User: The target is a C40 family peptidase from Betaproteobacteria: MPVLARAQSAPPADVPVAELDPNTHPSRRPPGDEVVMRSLSFLDTPYRYGGTSRATGLDCSALVQKVFAEAVGMQLPRTARAQAGAGKHVSRKALRPGDLVFFNTRHRAYSHVGIYLGNDRFVHAPSKGSVVRIEHLSVRYWSRRFNGARRLINPPTQLSAVSDQ

The starting design is an 88-residue minibinder: EFDELARQMLAIADSASLESPNLDEQFRRFRRLFKRYLALRREQGDSDARYRRLFNKFQALFKILARSLGIDASGLNLAESWGIEAPQ

Folding the sequences together gives this model.
Amino acid sequence: MPVLARAQSAPPADVPVAELDPNTHPSRRPPGDEVVMRSLSFLDTPYRYGGTSRATGLDCSALVQKVFAEAVGMQLPRTARAQAGAGKHVSRKALRPGDLVFFNTRHRAYSHVGIYLGNDRFVHAPSKGSVVRIEHLSVRYWSRRFNGARRLINPPTQLSAVSDQ
Amino acid sequence: EFDELARQMLAIADSASLESPNLDEQFRRFRRLFKRYLALRREQGDSDARYRRLFNKFQALFKILARSLGIDASGLNLAESWGIEAPQ
Repeated sequence: MPVLARAQSAPPADVPVAELDPNTHPSRRPPGDEVVMRSLSFLDTPYRYGGTSRATGLDCSALVQKVFAEAVGMQLPRTARAQAGAGKHVSRKALRPGDLVFFNTRHRAYSHVGIYLGNDRFVHAPSKGSVVRIEHLSVRYWSRRFNGARRLINPPTQLSAVSDQ
Repeated sequence: EFDELARQMLAIADSASLESPNLDEQFRRFRRLFKRYLALRREQGDSDARYRRLFNKFQALFKILARSLGIDASGLNLAESWGIEAPQ
């Protein structure tokens, strides 16, 4: 019997316990950490302009879409510009793991997006000829082009209330 | 073929630590070698024992990377995250 069938790591299908109580699940990780760990599974995925497939390649905003869908069941807009309008604005000094970081590449605001990992690092699908990789915000190229961040994940989670976004 | 891939992977895993300045690159190199190993294993077969050893090293390296980011990876299951068969 293939072990892959057990890869559900099935919490019960009645997953929507209304809210997770930390005292009931003391070892649960913050949702931002889940986003970070899921994003690491995309490392070395080829970049592809307009790409939406892990097998054939992803662009910057498709990586973000896939990670958030897989990690926390959140559906995000397709483009980096639309993603820049989601969630709450976050200053560079207040970045936390799982925040979206946006860059002005080619003189267009919010033209590129990545996921902040913590400790000055972010993950992204950078450009044609490259792969999903980790880079540092303090590197001059990215530091000079940084033009915003958004937080999509709130620690006290009530998913039934998410629709008022 | 298997012996050489395994030697390279073990060397990476054994040299990696929370203090490695190039830990991201070590992880990526290990991952590339592991993909080659899996492809060869599908074509020619290999022992479950060697697969288990290499998988466990990959899992350990992944947890080191996660800890370098400040993340508690104790519940992380590499097989689920990467769609690879867990060892028996």

Where does it sit?

Model: It covers a hydrophobic strip formed by the target's Val36, Met37, Leu40 and Leu43, bordered by charged residues including Asp44, Arg121 and Arg133. All structures and outcomes here come from computational prediction and assessment of the interface, not from measurement.

User: What does A66L do in the binder's third helix?

Model: It is predicted to boost binding greatly. Ala66 has no lasting contact, whereas leucine reaches the target's Met37, which the binder's Ile71 and Leu76 now release. The longer hydrophobic side chain probably fills a gap. A66L is carried forward.

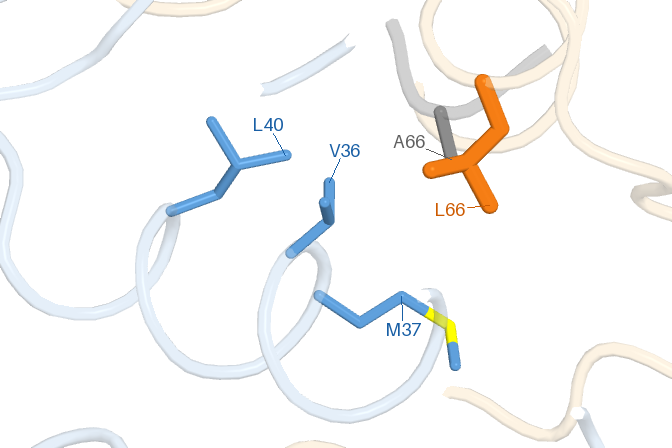
A66L near Val36, Met37 and Leu40, with the old side chain gray, the new one orange and target residues blue. Here and below, any dashes link polar atoms that lie close in one sampled model; the text follows the consensus of the predictions, so the two can differ.

User: And F62A, in the same helix?

Model: This design ranks far lower than the best design so far. Phe62 rests against the target's Met37 and Leu40, and alanine holds neither, likely leaving that hydrophobic surface poorly covered.

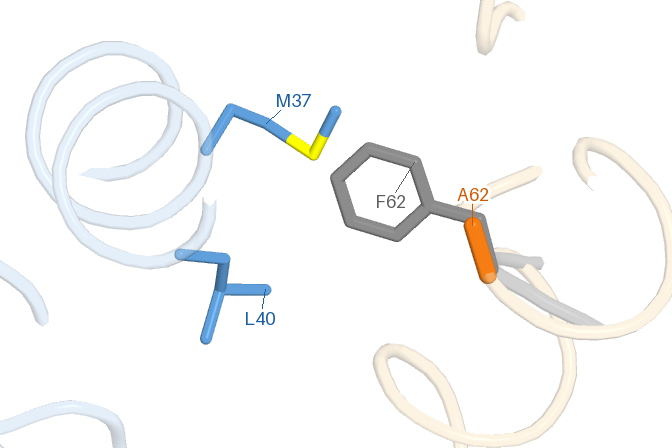
F62A beside the target's Met37 and Leu40.

User: What about I71W, in the following loop?

Model: It underperforms in silico. Like isoleucine, tryptophan touches the target's Asp33 and Val36, but it trades Pro97 for Met37 and hydrogen-bonds to the Leu117 backbone. The binder shifts, and its Asp24 loses a salt bridge to the target's Arg121, so accommodating the ring may cost more than it returns.

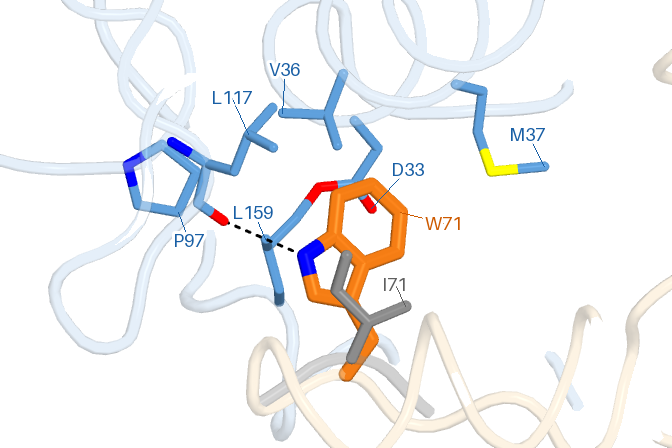
I71W among the target's Asp33, Val36, Met37, Pro97 and Leu117.

User: How does W82Y fare in the fourth helix?

Model: Predicted binding is sharply reduced. Trp82 lies against the target's Leu40 and Ser41 and hydrogen-bonds to the Met37 backbone. Tyrosine keeps only the Ser41 contact, perhaps because its polar hydroxyl fits this spot poorly.

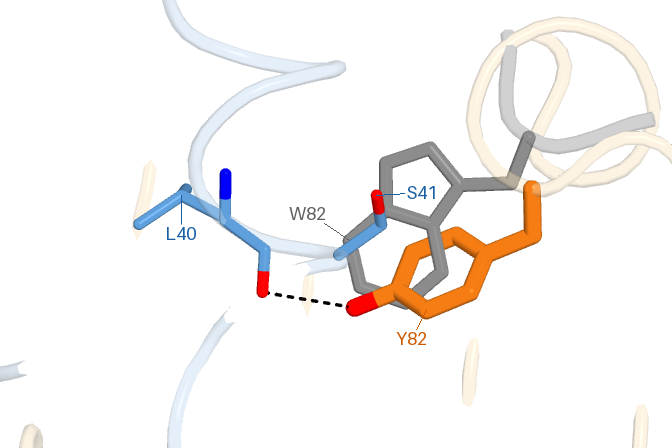
W82Y near the target's Leu40 and Ser41, with the old binder overlaid on the new pose.

User: What happens with R28E in the second helix?

Model: The design ranks higher. Arg28 forms a salt bridge with the target's Asp44, while glutamate instead meets Leu43 and Arg133 and hydrogen-bonds to the Ile134 backbone. Its negative charge plausibly suits the neighboring arginine, and the binder's Lys35 picks up a salt bridge to Asp44. R28E joins A66L in the best design so far.

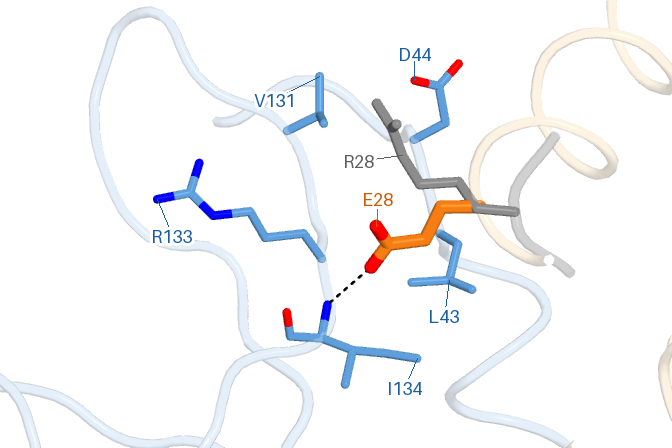
R28E with the target's Leu43, Asp44, Arg133 and Ile134.

User: And L76F, in the binder's loop?

Model: It is predicted to diminish binding substantially. Leu76 only grazes the target's Arg29 and Met37. Phenylalanine settles onto Met37, but the binder's Phe62 loses that contact and Glu28 leaves the target's Leu43. The ring may disturb packing elsewhere.

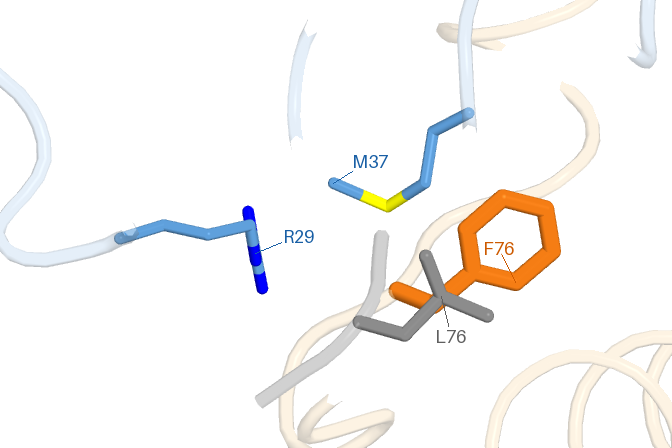
L76F beside the target's Arg29 and Met37.

User: What does S81W do in the fourth helix?

Model: It ranks worse. Ser81 makes a backbone hydrogen bond to the target's Arg38, whereas tryptophan spreads over Met37, Arg38 and Ser41. The binder moves, and its Phe62 and Ile71 each lose a contact, suggesting that the added bulk disrupts the existing fit.

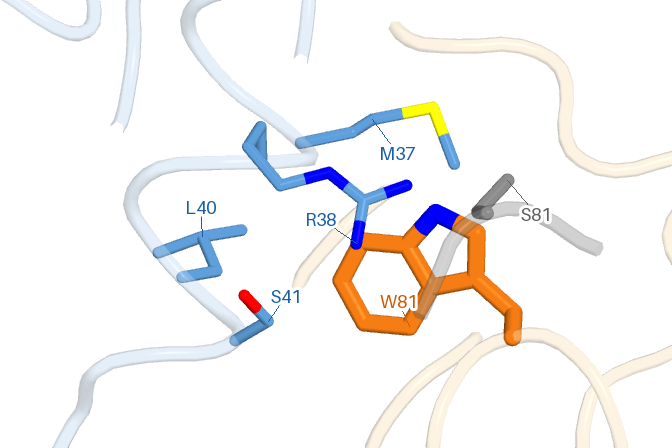
S81W with the target's Met37, Arg38, Leu40 and Ser41.

User: And W82S, next door?

Model: This design underperforms by a wide margin in silico. Serine gives up tryptophan's contacts with the target's Met37, Leu40 and Ser41, merely brushing Pro12 as the binder repositions. It is probably too small and polar to replace the ring.

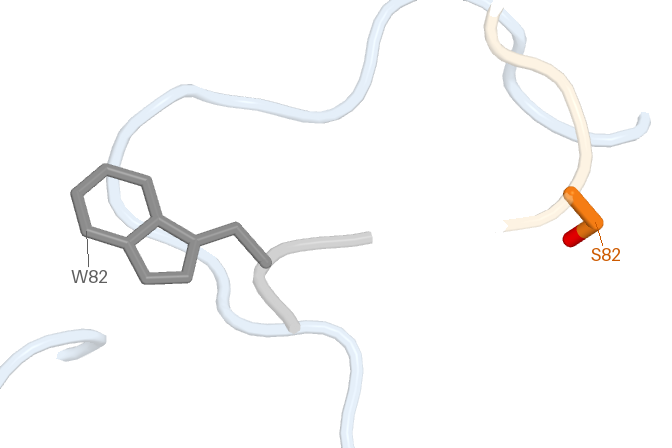
W82S, with the old binder overlaid on the new pose.

User: How about D72H, in the loop?

Model: Predicted binding is greatly reduced. Asp72 hydrogen-bonds through its backbone to the target's Arg29, and histidine finds no stable partner. Aspartate may help shape the loop or offer a favorable charge near that arginine.

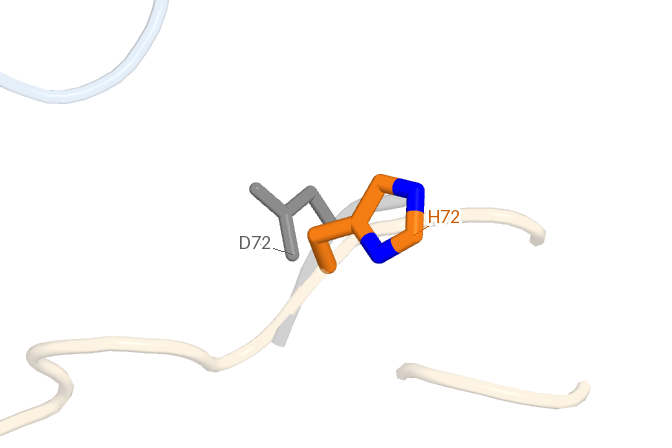
Close-up of the binder's D72H substitution.

User: What about its neighbor, A73W?

Model: It ranks lower. Alanine and tryptophan both just skim the target's Arg29, so local contacts do not explain the drop. Losses elsewhere may contribute, including the salt bridge from the binder's Arg32 to the target's Asp44.

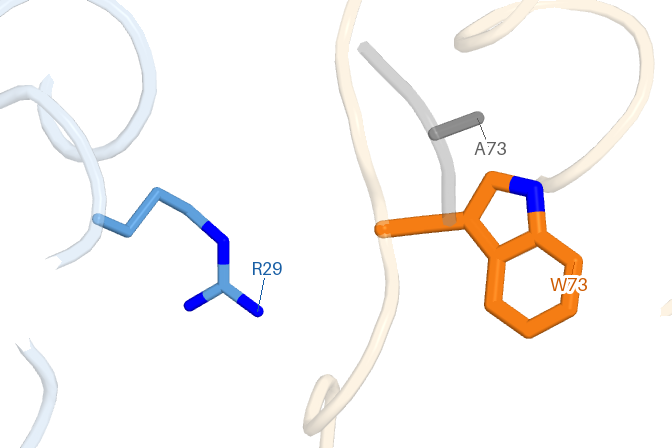
A73W near the target's Arg29.

User: What does W82F do in the fourth helix?

Model: Predicted binding is essentially unchanged. Phenylalanine loses the hydrogen bond to the target's Met37 backbone but still covers Leu40 and Ser41. Since tyrosine and serine both lose Leu40, hydrophobic packing there seems to matter more than the hydrogen bond. The binder keeps Trp82.

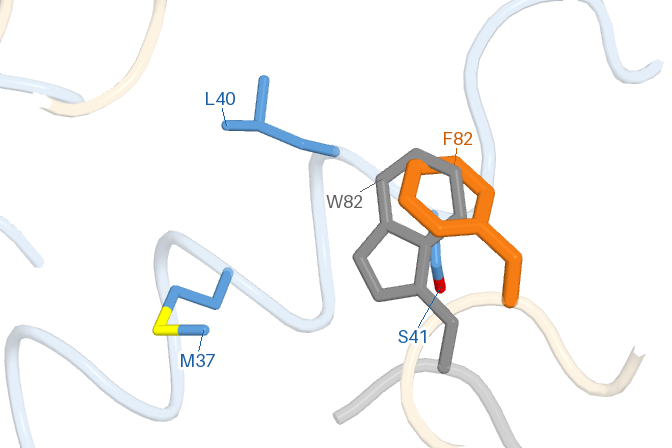
W82F with the target's Met37, Leu40 and Ser41.

User: And L76E, back in the loop?

Model: The design ranks worse. Where leucine makes only glancing contact, glutamate forms a salt bridge with the target's Arg29 and leans on Met37. However, the binder's Phe62 loses the target's Leu40. As with phenylalanine here, closer local contact appears to come at a cost elsewhere.

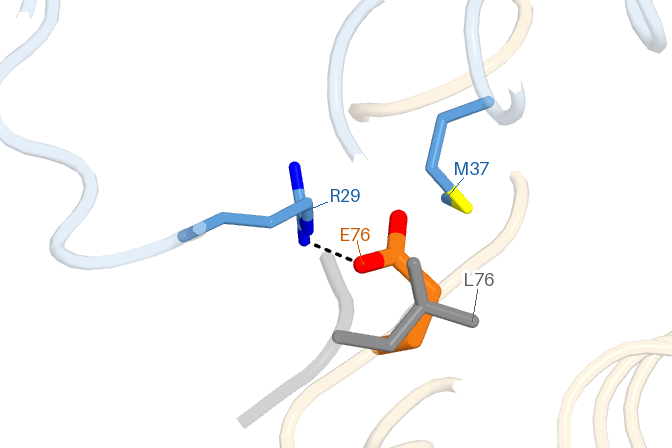
L76E beside the target's Arg29 and Met37.

User: How does E28D fare in the second helix?

Model: It is predicted to diminish binding severely. Aspartate keeps the charge but is one carbon shorter. It scarcely reaches the target's Leu43 and loses glutamate's Arg133 contact and Ile134 hydrogen bond, suggesting that charge without reach is not enough.

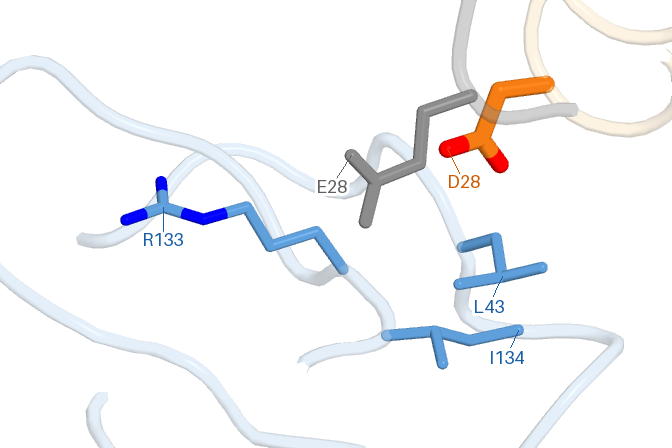
E28D with the target's Leu43, Arg133 and Ile134.

User: What about S74Q, in the loop?

Model: It ranks about the same. Serine's backbone hydrogen bond to the target's Arg29 gives way to a faint contact, so that bond seems to contribute little. Ser74 stays.

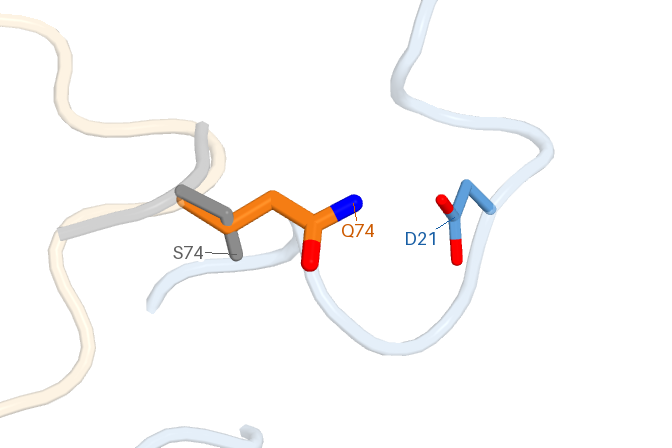
S74Q near the target's Asp21, with the old binder overlaid on the new pose.

User: And R31V, in the second helix?

Model: It outperforms the best design so far in silico. Arg31 touches the target's Leu43 and hydrogen-bonds to the Ser41 backbone, but sits near the target's positively charged Arg54. Valine keeps the Leu43 contact and probably relieves that repulsion. Meanwhile, the binder's Lys35 exchanges its Asp44 salt bridge for a hydrogen bond to the Leu43 backbone. R31V is carried forward.

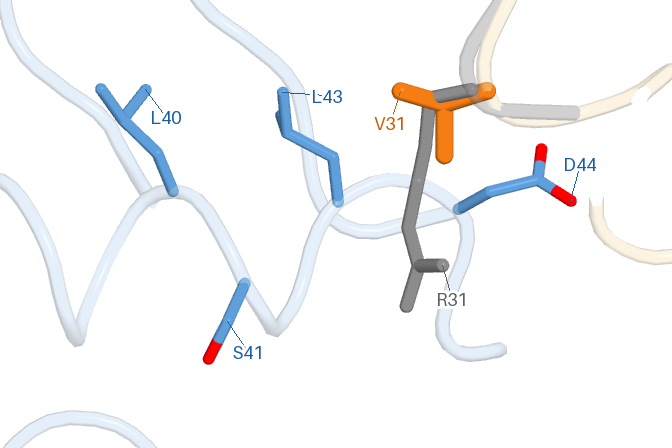
R31V among the target's Leu40, Ser41, Leu43 and Asp44.

User: Which design ranks highest overall?

Model: The one combining A66L, R28E and R31V: EFDELARQMLAIADSASLESPNLDEQFERFVRLFKRYLALRREQGDSDARYRRLFNKFQALFKILLRSLGIDASGLNLAESWGIEAPQ

It ranks far above the starting design, and its interface is predicted with confidence.

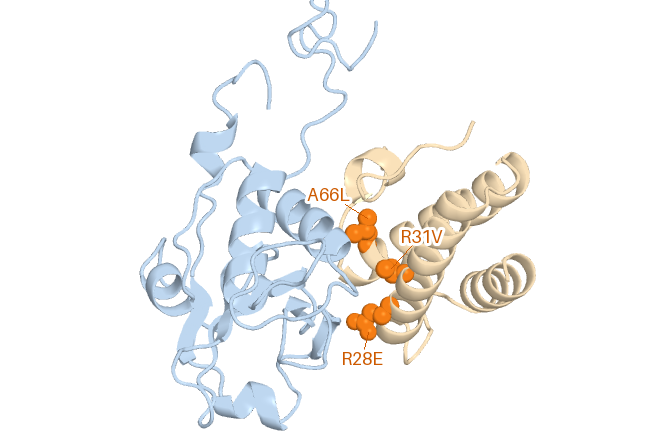
The whole final complex, with the target pale blue, the binder pale orange and side chains that differ from the start as orange spheres.

User: What does this target want from a binder?

Model: The predictions favor close hydrophobic coverage of the central strip. The binder's Leu66 covers the target's Met37, while its Phe62, Leu65 and Trp82 gather around Leu40. Position 82 suits tryptophan or phenylalanine. On either side, the binder's Ile71 meets the target's Asp33 and Val36, and its Phe27 and uncharged Val31 meet Leu43.

At the rim, they favor a glutamate at binder position 28, long enough to reach the target's Arg133 and the Ile134 backbone. The binder's Asp24, Ser68 and Leu69 engage the target's Arg121, and its Arg32 and Lys35 touch Asp44, though no substitution tests these five directly.

They disfavor small side chains at binder positions 62 and 82, tyrosine at 82, aspartate at 28, histidine at 72 and positive charge near the target's Arg54. Tryptophan at 71, 73 or 81 also ranks lower, as does phenylalanine or glutamate at 76. A new contact appears worthwhile only when it outweighs those it displaces.